The target is the bacterial enzyme 2-amino-4-hydroxy-6-hydroxymethyldihydropteridine pyrophosphokinase.

Target sequence: MNAFDSQNRVICYLGLGSNLGNRSRYLTKAIKILGNNSNIWIQKKSSVIETKPYGYTNQPDFLNCVIEISTTLPAEELLHFCLQTENSLGRKRKEKWGARTIDIDILFYGKEVINSQSLTIPHADLPNREFVLRSLREISPEFVHPVLNKNMKTLWEQLISKMKKEKA

Starting nanobody, numbered sequentially rather than by an antibody scheme: EVQLVESGGGLVQPGRSLTLSCAASGFSISSYSVGWYRQAPGKQRELVAAIRRIETDYADSVKGRFTISRDNAKNSIYLQMNSLRPEDTALYYCAAIPSAAYGGPSYWGQGTQVTVSS

Folding the sequences together gives this model.
């Protein structure tokens, strides 16, 4: 009965991050839980990147990656499963607004543009997030942003160029 | 320049209401966890109210009296404070904290003073 799954699948990109506990293990566990859902198939996984928080918060460094999945879940159902996955990995009330065992965000849901109270997809600030674009460039450089109509390679190159100009 | 700027604080009598506003510039709040924190003299900064995606959370001491909201189109965060008490007196800070999945800096405002006194 699996012959029909590929015809109904939507390609999505999820961002994952952790800055509490064994961060690498939390990323691995999150990906395993996501892939164990019968409506989600893990397609690609980027390299893991370490990133620094700054500002007034005194949080540990994050480990981050991006994964490509395919799914038969509608976007809102995918969001609820991501929230369930976060909760199952020990998101406690004390840790809700500081260091986190895991965060899972939907970066793209196919080519859809969604602007609701629960979902902003694609995220408006994504073209300004170097490590997110770096990871997307790594795993899917030709994927085209549905609003900006530019692929991940181009978006990354434009951001890097902008960053070099600002440092000069 | 990236900024969060709070407004709406002041001196009010117990039982009255205030609305705090926080305007963000230089970035979009839509992917951030947003919230209000407060710090009373001699105490540590504590969470008052926060929004992450569709989830809201409130400190026990303010539940039923305070309401947080956000307006992504106006890039603004609000705190409606009803039935104010003297113990609500504090410097109130707006914050935008990124998801670990997006990373980036956390942003904090400079604060707006709320004083509840007869």

All structures and changes in binding described here are computed predictions, not measurements.

The first variant carries I51S in CDR2, replacing an isoleucine that makes no consistent contact with the target. It is predicted to be a weaker binder than the starting design, which remains the reference. No reliable bound arrangement emerges, so contacts cannot explain the loss; the isoleucine may support the nanobody's own fold.

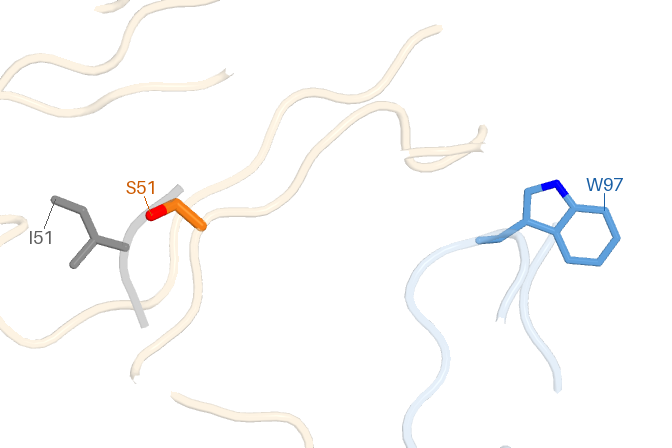
I51S is shown with target W97, with the old side chain in gray, the new one in orange and the target in blue. Throughout, dashed lines are the polar contacts of just the one model drawn; the text goes by what most predictions agree on, which may be fewer bonds.

S106H changes a CDR3 serine that only grazes target Y54, G55, T57 and Q59. The mutation is predicted to favor complex formation and joins the reference. Histidine rests against target T57 and hydrogen-bonds to Q59, probably because it reaches a loop that serine is too short to engage.

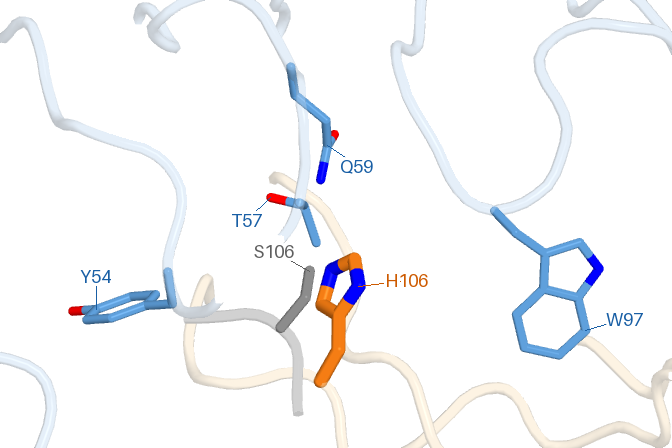
S106H is shown with target Y54, T57, Q59 and W97.

Y102S removes a CDR3 ring that lies against target D105, L107, H123 and L126. With this mutation, binding is expected to improve, and it is carried forward. Serine hydrogen-bonds to target D105 and H123 and, through its backbone, to R129, while the backbone of binder N72 gains a bond to target Q117. This partly polar site may accommodate a small hydroxyl more easily than a rigid ring.

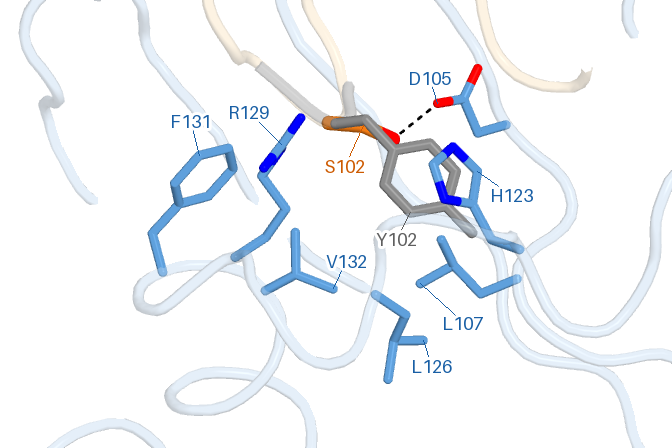
Y102S is shown with target D105, L107, H123, L126 and R129.

Y32R replaces a CDR1 tyrosine that hydrogen-bonds to target R129. With arginine present, the binder's predicted hold tightens, and the variant becomes the reference. A new salt bridge to target D125 apparently outweighs the nearby positive charge of R129. Binder S31 also gains contact with target A124, while binder S102 loses its bond to target H123.

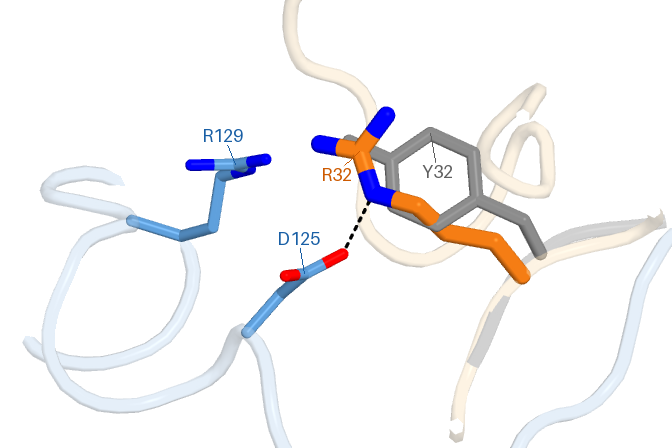
Y32R is shown with target D125 and R129.

G104Y puts a ring on a CDR3 glycine that lightly brushes target Y54 and R129. The variant is modelled as a far weaker binder than the reference and is dropped. It has no dependable placement on the target; the loop may need glycine's small size or backbone freedom.

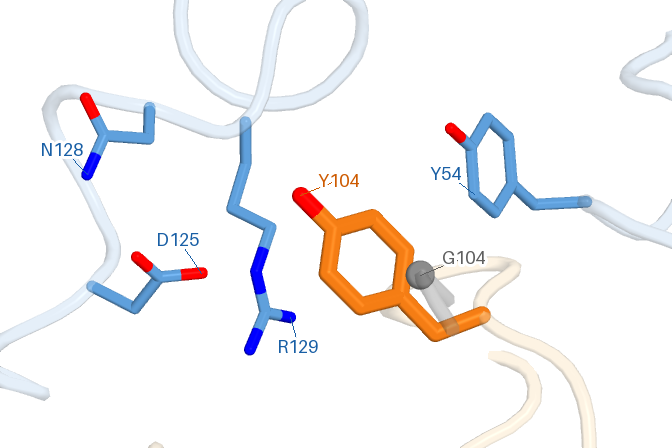
G104Y is shown with target Y54, D125, N128 and R129.

S102M lengthens the CDR3 serine whose backbone bonds to target R129. The computed verdict is neutral for binding, so serine stays. Methionine keeps that bond and packs against target L107, H123, D125, L126, R129 and V132. Losses elsewhere may offset this, as binder L47 leaves target W97 and binder A101 leaves target D103.

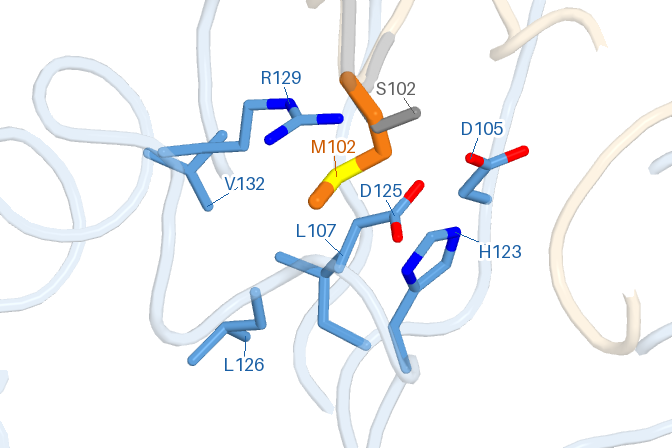
S102M is shown with target L107, H123, D125, L126, R129 and V132.

P105W replaces the CDR3 proline resting on target Y54. The mutation is predicted to strongly disfavor complex formation and is not kept. Tryptophan touches target Y54 and G55, and binder H106 packs against target T57, while binder S31 loses its packing with target A124. These contacts hardly explain so large a loss, but proline's restraint on the loop may matter.

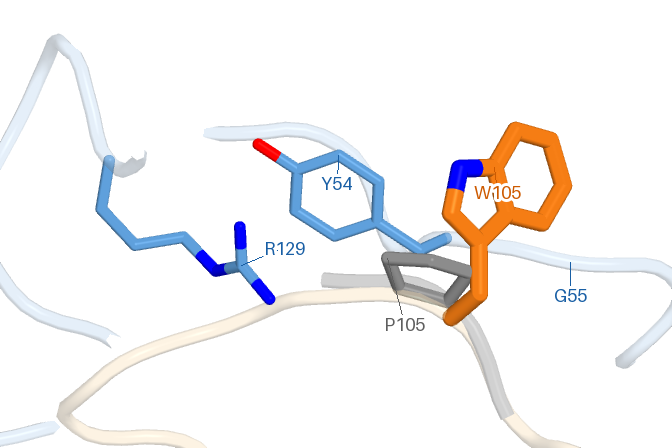
P105W is shown with target Y54, G55 and R129.

S102L places a branched side chain at the CDR3 position whose backbone bonds to target R129. If it is introduced, binding is expected to weaken sharply, so the reference stands. Leucine retains the bond and contacts target L107 and H123, but binder S30 and S31 lose contact with target T120 and A124, respectively. Since methionine is tolerated, the likely problem is shape: a less adaptable side chain may displace CDR1.

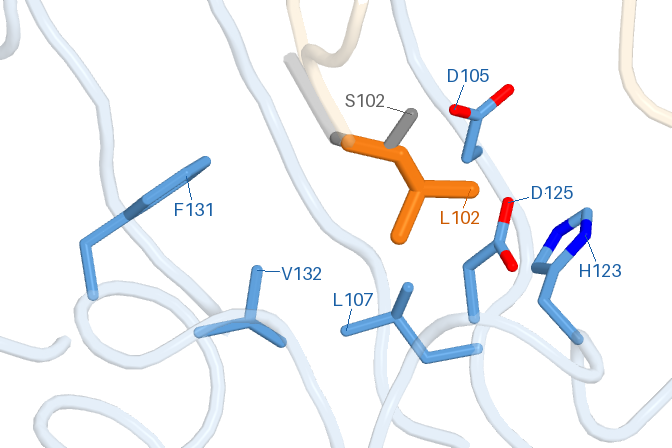
S102L is shown with target D105, L107, H123 and D125.

A101S adds a hydroxyl to a CDR3 alanine that nestles among target G15, L16, D103 and D105 and bonds through its backbone to N64. With serine present, the modelled hold loosens greatly, and alanine is retained. Serine keeps the packing and hydrogen-bonds to target D105, but the N64 bond is absent. Burying a hydroxyl in this tight space may cost more than the new bond returns.

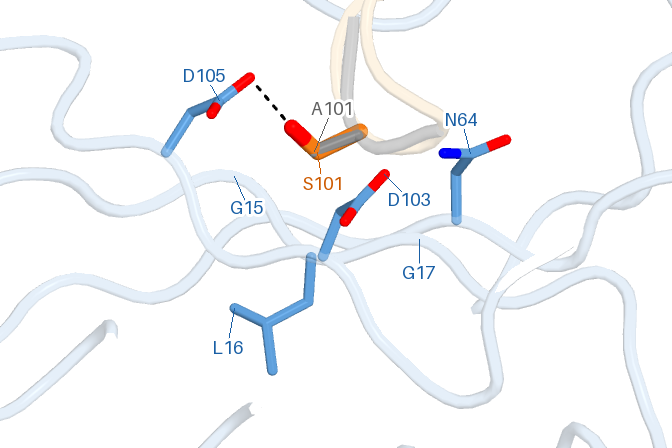
A101S is shown with target G15, L16, N64, D103 and D105.

A100L, S102A and G103L alter CDR3 together. Binder A100 sits against target G17, F62 and D103, with backbone bonds to N64 and D103, while the other two positions bond through their backbones to target R129. The variant is predicted to be a much weaker binder and is set aside. No reliable complex is obtained. The leucines may crowd the loop tip, but no single mutation can be blamed.

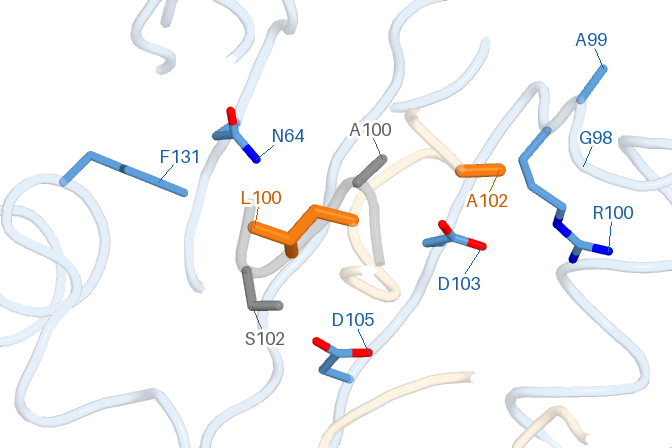
A100L and S102A are overlaid on the reference pose, with target N64, R100, D103 and D105.

The next variant combines S33E in CDR1 with R52Y and R53K in CDR2. Binder S33 has no stable contact, and R52 forms a salt bridge with target E86 while lying near the like-charged R100. Binder R53 touches target L83, pairs with E86 and D105, and bonds to the I104 backbone. The computed verdict is stabilizing for binding, and all three mutations enter the reference.

Binder E33 now forms salt bridges with target R91, R93 and R100 and lies against W97. Binder Y52 packs with target L83, E86 and R91 and hydrogen-bonds to E86 and D103. Binder K53 keeps the links to target E86 and I104 and touches L79. Elsewhere, binder D57 pairs with target R93, while binder L47 and A50 leave target W97. Adding a negative charge and removing a positive one plausibly suits this arginine cluster, although the individual contributions are not separated.

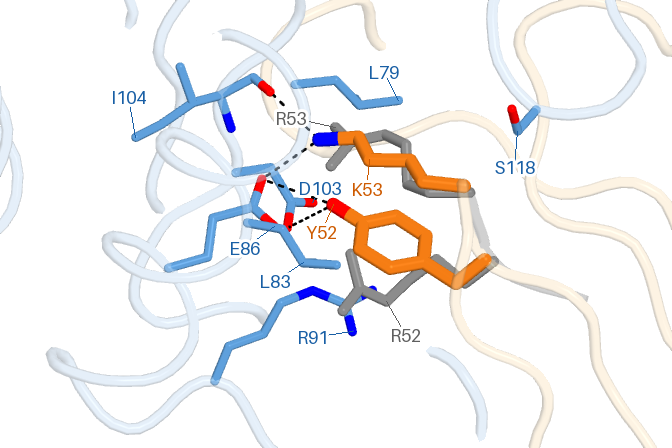
R52Y and R53K are shown with target L79, L83, E86, R91, D103 and I104.

E33T, S99G and P105R span CDR1 and CDR3. Binder E33 engages the target's arginine cluster and W97, binder S99 touches target D103 and bonds to D105, and binder P105 rests on target Y54. Together the mutations are predicted to strongly disfavor complex formation, and none is kept. Binder T33 and G99 make only glancing contacts, while R105 still meets target Y54. The lost salt bridges and hydrogen bond may contribute, despite a new pairing of binder E55 with target R91, as may a more flexible CDR3.

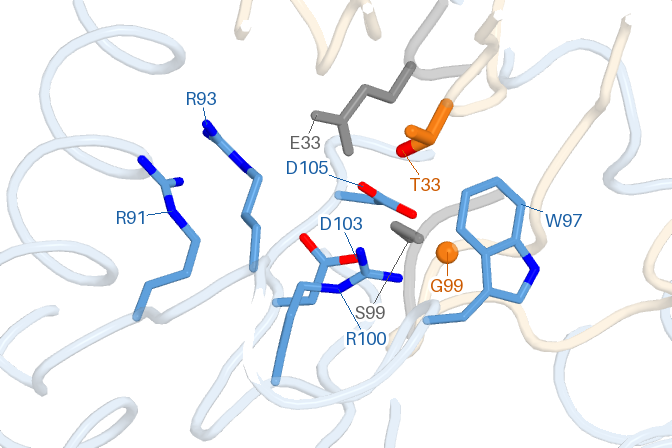
E33T and S99G are shown with target R91, R93, W97, R100, D103 and D105.

S28I enlarges a CDR1 serine that skims target A124 and D125. If it is introduced, predicted binding weakens greatly, so the reference is unchanged. Isoleucine packs against both residues, and some contacts form elsewhere. However, binder S30 loses target T120, and binder S31 loses its packing with target H123 and its bond to the A124 backbone. The added bulk may unseat its CDR1 neighbors.

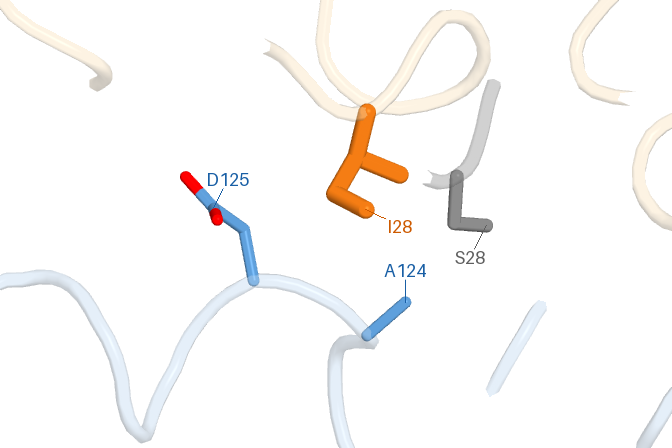
S28I is shown with target A124 and D125.

I54F in CDR2 accompanies I97L and S102R in CDR3. Binder I54 contacts target H80 and L83, binder I97 contacts target W97, and binder S102 has its backbone bond to target R129. With all three present, the expected hold loosens severely, and the variant is discarded. Its placement is too uncertain to assign contacts, and the cause is unresolved; crowding or repulsion from target R129 is possible.

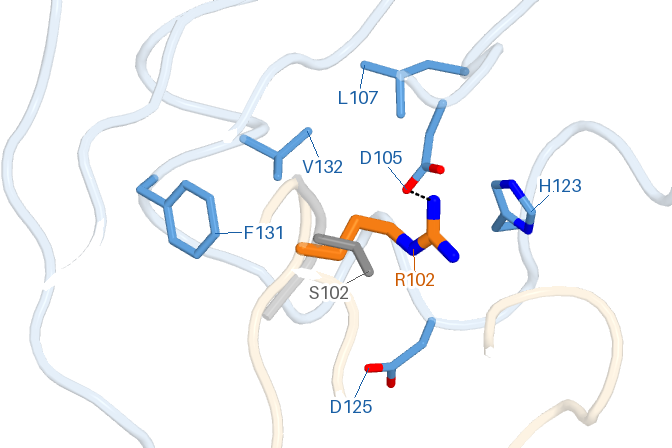
S102R is shown with target D105, L107, H123, D125, F131 and V132.

S30Y replaces the CDR1 serine lying against target T120. The variant is modelled as a far weaker binder and is not adopted. Tyrosine contacts target L119, T120 and H123 and bonds to the T120 backbone, and other hydrogen bonds appear elsewhere. Yet binder S31 loses its bond to target A124, and binder N72 and A100 lose packing with target Q117 and R100, respectively. The ring may gain its contacts at the expense of the surrounding fit.

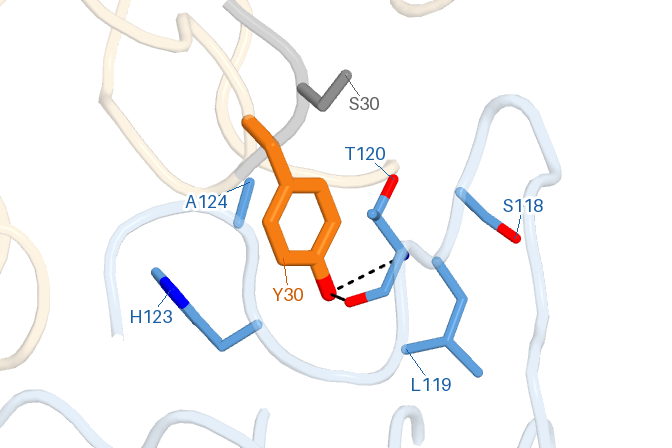
S30Y is shown with target L119, T120, H123 and A124.

A101G removes the methyl group from the CDR3 alanine tucked against target G15, L16, D103 and D105. The computed verdict is strongly destabilizing for binding, and alanine stays. Glycine makes backbone bonds to target N64 and D103, but the packing disappears and the binder shifts, breaking the links from binder S31 and R32 to target A124 and D125. Together with A101S, this suggests a pocket sized for a methyl group.

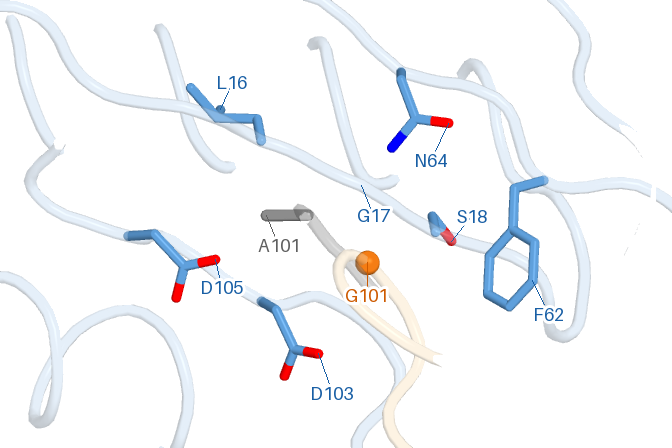
A101G is shown with target L16, G17, N64, D103 and D105.

The best design overall carries Y32R, S33E, R52Y, R53K, Y102S and S106H, and is predicted to bind far better than the start, with a confidently modelled interface.

Final sequence: EVQLVESGGGLVQPGRSLTLSCAASGFSISSREVGWYRQAPGKQRELVAAIYKIETDYADSVKGRFTISRDNAKNSIYLQMNSLRPEDTALYYCAAIPSAASGGPHYWGQGTQVTVSS

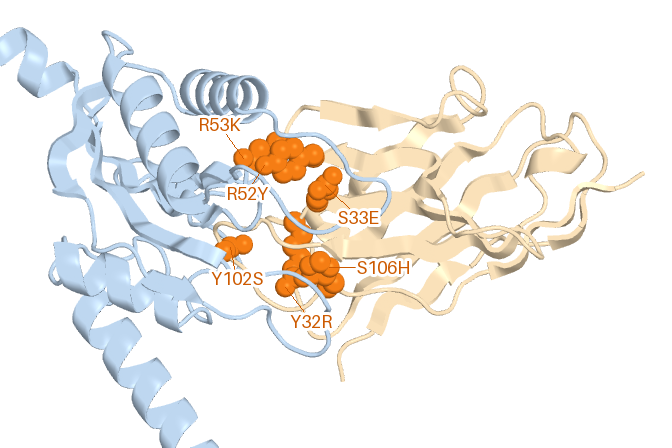
The final complex is shown with the target in pale blue, the binder in pale orange and the side chains that differ from the start as orange spheres.

Against this target, the predictions favor a compact CDR3 tip. Binder A100 and A101 fit against the target strands around G15 to G17 and D103 to D105, and position 101 prefers alanine to either serine or glycine. Binder position 102 accepts serine or flexible methionine better than tyrosine or leucine. Binder G104 and P105 are best retained, while H106 supplies polar reach to target Q59.

Around that tip, the predictions favor complementary charge: binder R32 opposite target D125 and, as a set, binder E33 facing target R91, R93 and R100, with binder Y52 and K53 at target E86. They disfavor bulky side chains at binder positions 28, 30, 104 and 105, and serine in place of binder I51. Extra contacts bring no predicted benefit in the variants that pull binder S31 away from target A124.